# Side-chain replacements in a minibinder against antihemorrhagic factor HSF

The starting design is an 84-residue minibinder that lays its first and third helices against a fetuin-A-type cystatin domain of antihemorrhagic factor HSF from Protobothrops flavoviridis. Every structure, and every rise, fall or lack of change in binding, is computed rather than measured.

Target sequence: VRGDLECDDKEAKNWADDAVRYINEHKLHGHKQALNVIKNICVVPWNGDLVAVFLELNLLETECHVLDPTPVEKCTVRQQHNHAVEMDCDAKIMFNVETFKRDVFVKCH

Starting design: QPPLTDSQALFRMIRLLRQAHAGEQLVAAGRPGPSLETVREWQREFRRLDRVLRRIPNPRQRRAAARLSRVTAAKIRRLLRAAQ

Binder helix 1 covers target strand residues including V43, V51 and F100, and reaches E11 and W15 on a target helix. Helix 3 meets target P45, N47, D49, V97 and E98. Each variant is built on and compared with the reference, the best design so far.

## R to H at position 15, Q to R at position 61

Binder R15 in helix 1 grazes target E11, and Q61 in helix 3 rests on target P45. Basically, the pair pushes predicted binding downward. H15 hydrogen-bonds to target E11 and R61 adds target V44, but binder S7 loses its hydrogen bond to target D4. Removing positive charge near a glutamate may contribute.

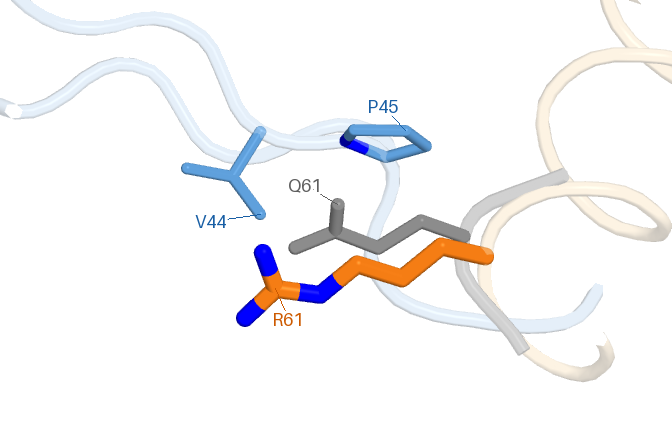
Q to R at position 61 beside target V44 and P45, with the old side chain gray, the new one orange and target residues blue. Here and below, any dashes link polar atoms that lie close in one sampled model; only those that persist from model to model count as bonds in the text.

## R to M at position 15

Here binder R15, at the fringe of target E11, is replaced alone. The change decreases predicted affinity. M15 finds no lasting contact, and binder S7 again releases target D4. Arginine's charge probably helps near this acidic surface even without close packing.

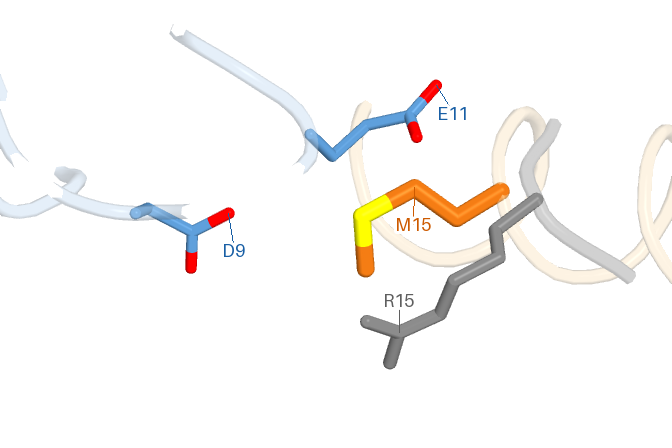
R to M at position 15, with target D9 and E11.

## S to Y at position 7, A to I at position 65

Binder S7 in helix 1 hydrogen-bonds to target D4, and A65 in helix 3 touches target P45. This variant's modelled binding is weaker than the reference's. Y7 lies against target C42 and I65 stays on target P45, while binder L68 leaves target V97. Added bulk at either site may disturb the fit.

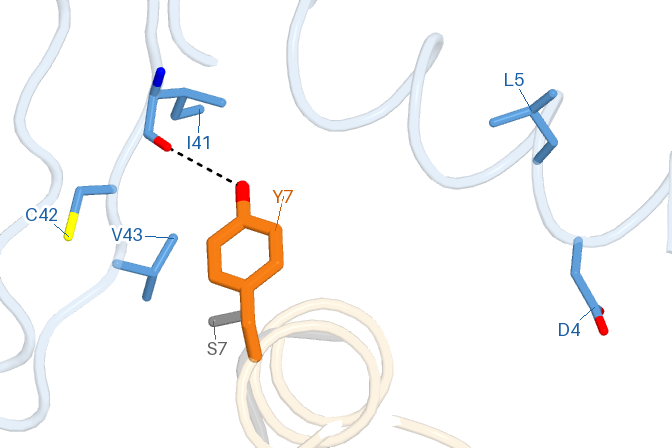
S to Y at position 7, with target D4, C42 and V43.

## H to V at position 21

Binder H21 in helix 1 leans on target F100. The replacement pushes predicted binding sharply downward. V21 still touches that ring, binder F11 and I14 gain target W15, and the hydrogen bond to target D4 disappears. These contacts hardly explain so large a loss, though histidine's flat ring may suit phenylalanine better than a short, branched side chain does.

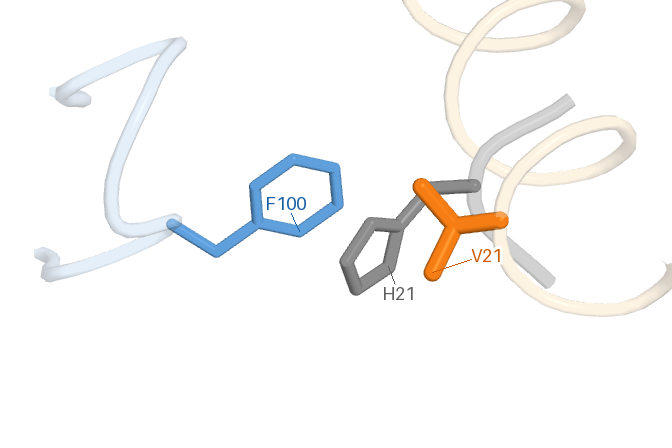
H to V at position 21, with target F100.

## L to F at position 10, R to H at position 67

Binder L10 in helix 1 covers target V43, V44 and P45, while R67 in helix 3 forms a salt bridge with target D49. Together the changes decrease computed affinity. F10 trades target V44 for V51, H67 offers target D49 only a hydrogen bond, and binder S7, A65 and L68 lose contacts. Crowding, the missing charge pair or both could be responsible.

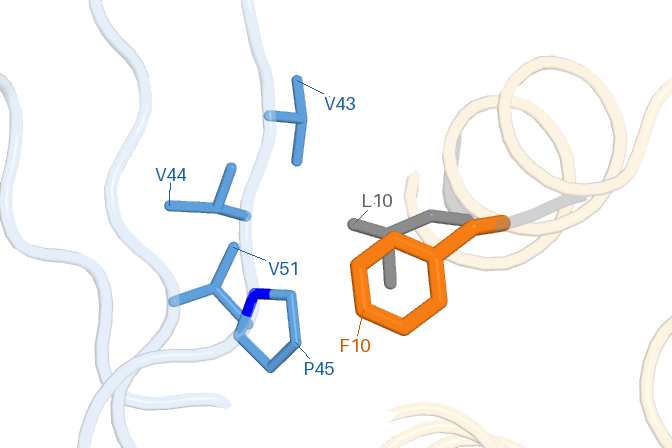
L to F at position 10, with target V43, V44, P45 and V51.

## L to Q at position 17, I to V at position 56

Binder L17 in helix 1 sits against target V97 and F100, while binder loop residue I56 brushes target P45. Predicted binding is far weaker than the reference's, and the variant cannot be placed reliably. A polar amide on a hydrophobic patch is a plausible cause, though neither replacement is tested alone.

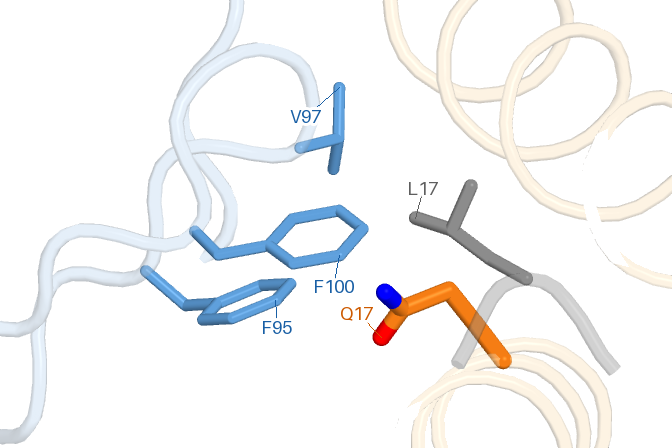
L to Q at position 17, with target F95, V97 and F100.

## S to T at position 7

Binder S7, the hydrogen-bond partner of target D4, gains a methyl group. Basically, this pushes predicted binding upward, and the variant becomes the reference. T7 rests on target V43 instead, binder F11 gains target W15 and V53, and binder L10 leaves target V44. Packing against the strand seems to outweigh the hydrogen bond, so losing that bond probably does not explain the earlier declines.

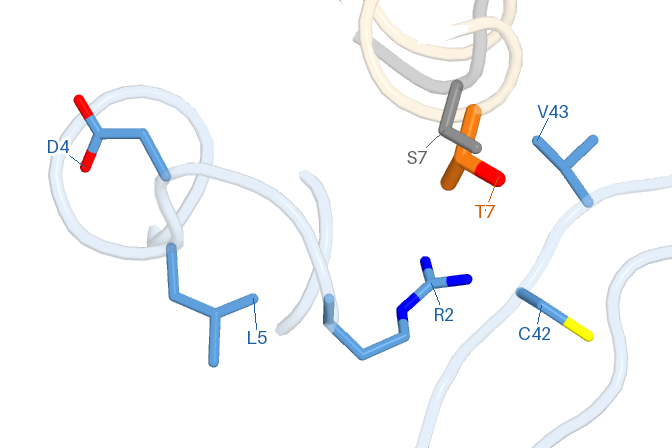
S to T at position 7, with target D4, C42 and V43.

## F to V at position 11, R to E at position 15, A to L at position 64

In helix 1, F11 contacts target W15, I41, V43 and V53, and R15 skims target C7 and E11. In helix 3, A64 meets target P45 and N47. The changes greatly decrease expected affinity, leaving no dependable bound arrangement. Lost aromatic packing, repulsion between acids and crowding at position 64 are all possible causes.

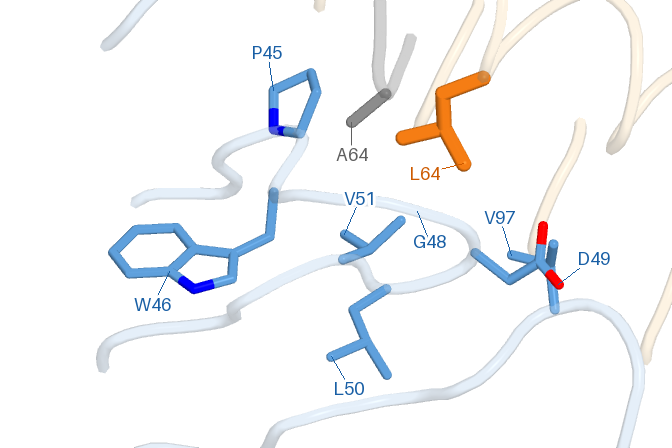
A to L at position 64, with target P45, W46 and V51.

## L to A at position 10, A to R at position 74

Binder L10 touches target V43 and P45, while A74 in helix 3 has no stable partner. Modelled binding is stronger than the reference's, and both replacements carry forward. A10 keeps the same neighbours, and R74 forms a salt bridge with target E98. Binder F11 moves from target W15 and V53 toward E6, D9 and A12. The gain may come from the charge pair, a resettled helix 1 or both.

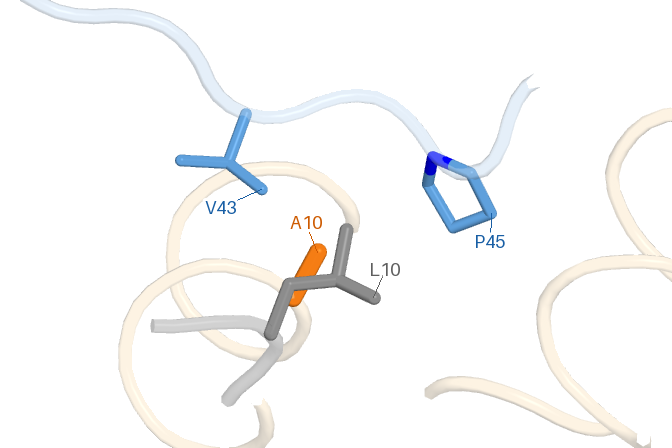
L to A at position 10, with target V43 and P45.

## T to N at position 7, I to L at position 14, R to M at position 18

Along helix 1, T7 now touches target C42, and I14 meets target W15, V51 and F95. Binder R18 lies on target W15 and pairs with target E11. The combination pushes predicted binding upward and becomes the reference.

N7 stays on target C42, L14 exchanges target V51 for V43, and binder L68 picks up target V51. M18 gives up the salt bridge but adds target F95 and F100. Flexible, nonpolar methionine plausibly suits this aromatic cluster, although its share cannot be separated.

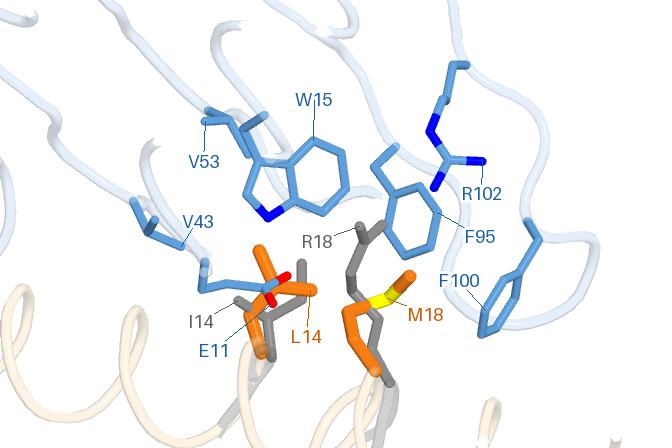
R to M at position 18 and I to L at position 14, with target E11, W15, V43, F95 and F100.

## A to L at position 10, F to W at position 11, L to R at position 14

Binder A10, F11 and L14 all touch target V43, and L14 also meets target W15 and F95. The changes sharply decrease predicted affinity, and no trustworthy placement emerges. Larger side chains may overfill the interface, and arginine would bring charge into a hydrophobic site.

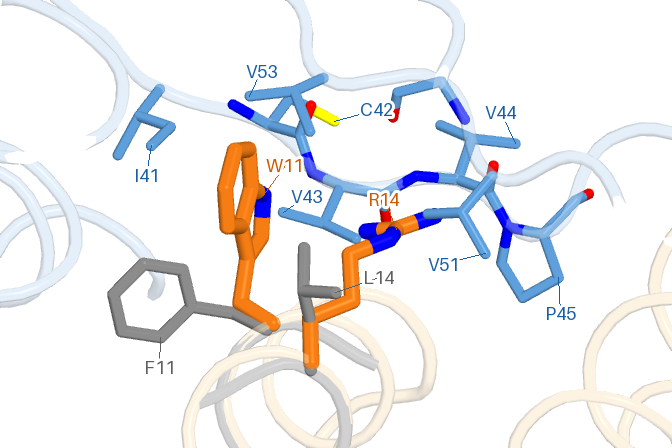
F to W at position 11 and L to R at position 14, laid onto the reference's pose, with target I41, V43, V51 and V53.

## F to Y at position 11, R to S at position 60, V to K at position 71

Binder F11 lies among target E6, D9, E11, A12, I41 and V43. In helix 3, R60 touches target N47 and V71 touches target E98. Computed binding is on par with the reference, which stays. Y11 hydrogen-bonds to target D9 and the backbone of target A12, K71 forms a salt bridge with target E98, and S60 scarcely reaches the target. The new polar bonds may only repay the cost of displacing water.

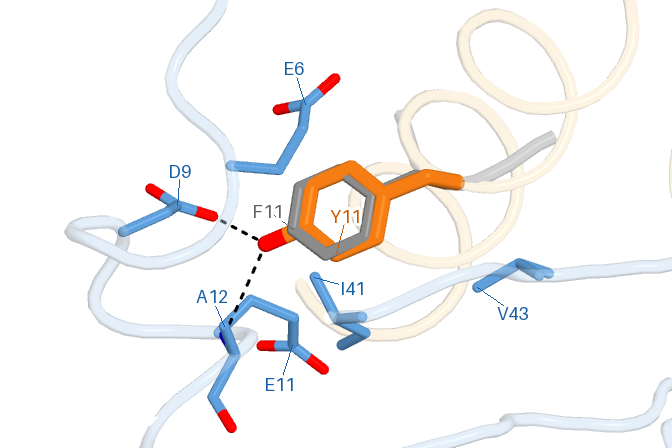
F to Y at position 11, with target D9, A12, I41 and V43.

## P to F at position 3, N to D at position 7, Q to L at position 8

Binder loop residue P3 has no persistent contact, while N7 and Q8 meet target C42 and R2, respectively. The replacements leave predicted binding essentially unmoved and are not kept. F3 remains unengaged, D7 touches target V1, and L8 touches target E6. This edge of the interface appears to tolerate exchanged partners.

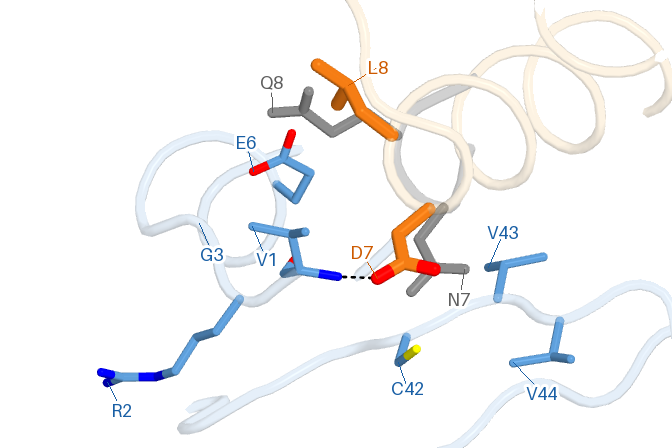
N to D at position 7 and Q to L at position 8, with target V1, R2, E6 and C42.

## R to F at position 12, H to F at position 21, L to Q at position 68

Binder R12 in helix 1 brushes target E6, H21 rests on target F100, and L68 in helix 3 covers target V51 and V97. The changes greatly decrease modelled affinity. The binder shifts, none of the new side chains holds a contact, and binder F11 and M18 lose target E6 and E11, respectively. Polarity at position 68 or the loss of histidine may unseat it.

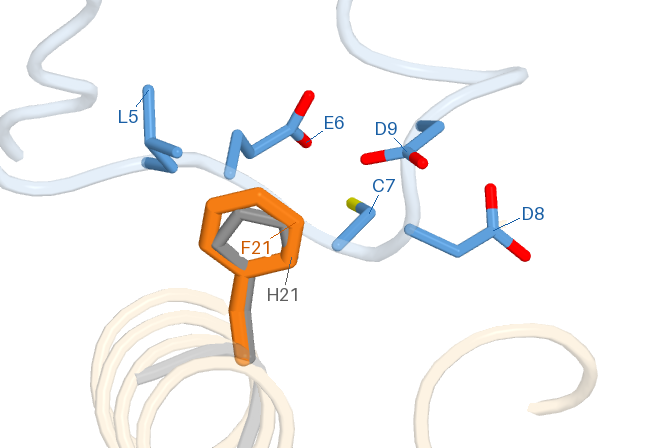
H to F at position 21, with the reference binder laid onto the variant's pose beside target L5 through D9.

## R to Y at position 60

Binder R60 lies against target N47. This variant's predicted binding matches the reference's closely, so arginine stays. Y60 only skims target W46 and N47, suggesting that this contact contributes little.

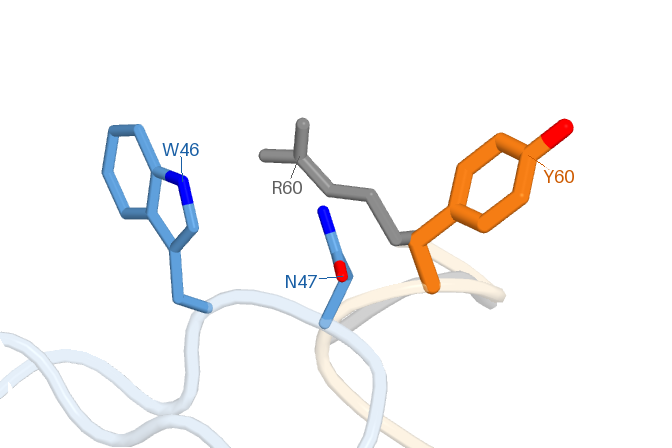
R to Y at position 60, with target W46 and N47.

## A to G at position 65

Binder A65 rests on target P45. Removing its methyl group pushes computed binding neither clearly up nor down, and alanine stays. G65 makes only glancing contact with the proline, so that packing seems dispensable.

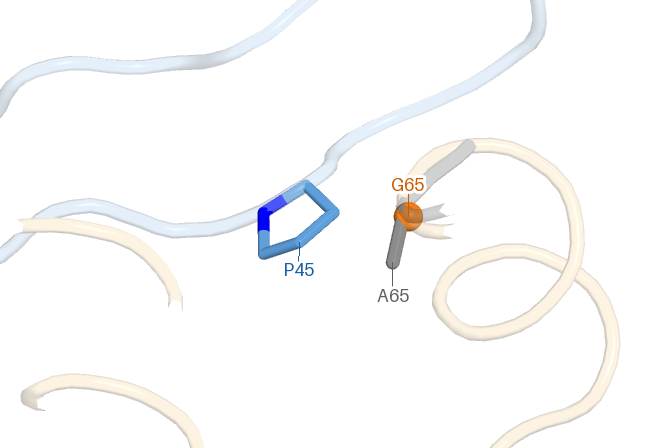
A to G at position 65, with target P45.

## The overall best design

The best design carries the replacements N7, A10, L14, M18 and R74, and its predicted binding is far stronger than the start's.

Final sequence: QPPLTDNQAAFRMLRLLMQAHAGEQLVAAGRPGPSLETVREWQREFRRLDRVLRRIPNPRQRRAAARLSRVTARKIRRLLRAAQ

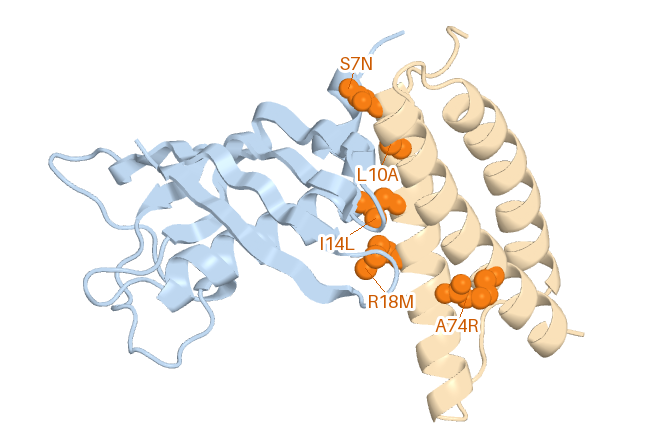
The final complex, with the target pale blue, the binder pale orange and side chains that differ from the start as orange spheres.

## What this target wants from a binder

The predictions favor a nonpolar core, although much of the evidence comes from combined replacements. On the binder, that means small A10 over target V43 and P45, phenylalanine or tyrosine at position 11, and L14, L17, M18 and L68 across target W15, V51, F95, V97 and F100. Histidine at position 21 is strongly preferred to valine.

Around the core, they favor positive charge, with binder R15 near target D9 and E11, R67 at target D49, and R74 at target E98. Binder position 60 accepts tyrosine and 65 accepts glycine, while threonine and asparagine both appear at position 7 in improved variants. The predictions disfavor removing the arginine at position 15, along with combinations that put polar or charged side chains at 14, 17 or 68, shrink position 11, or add bulk at 10, 64 or 65.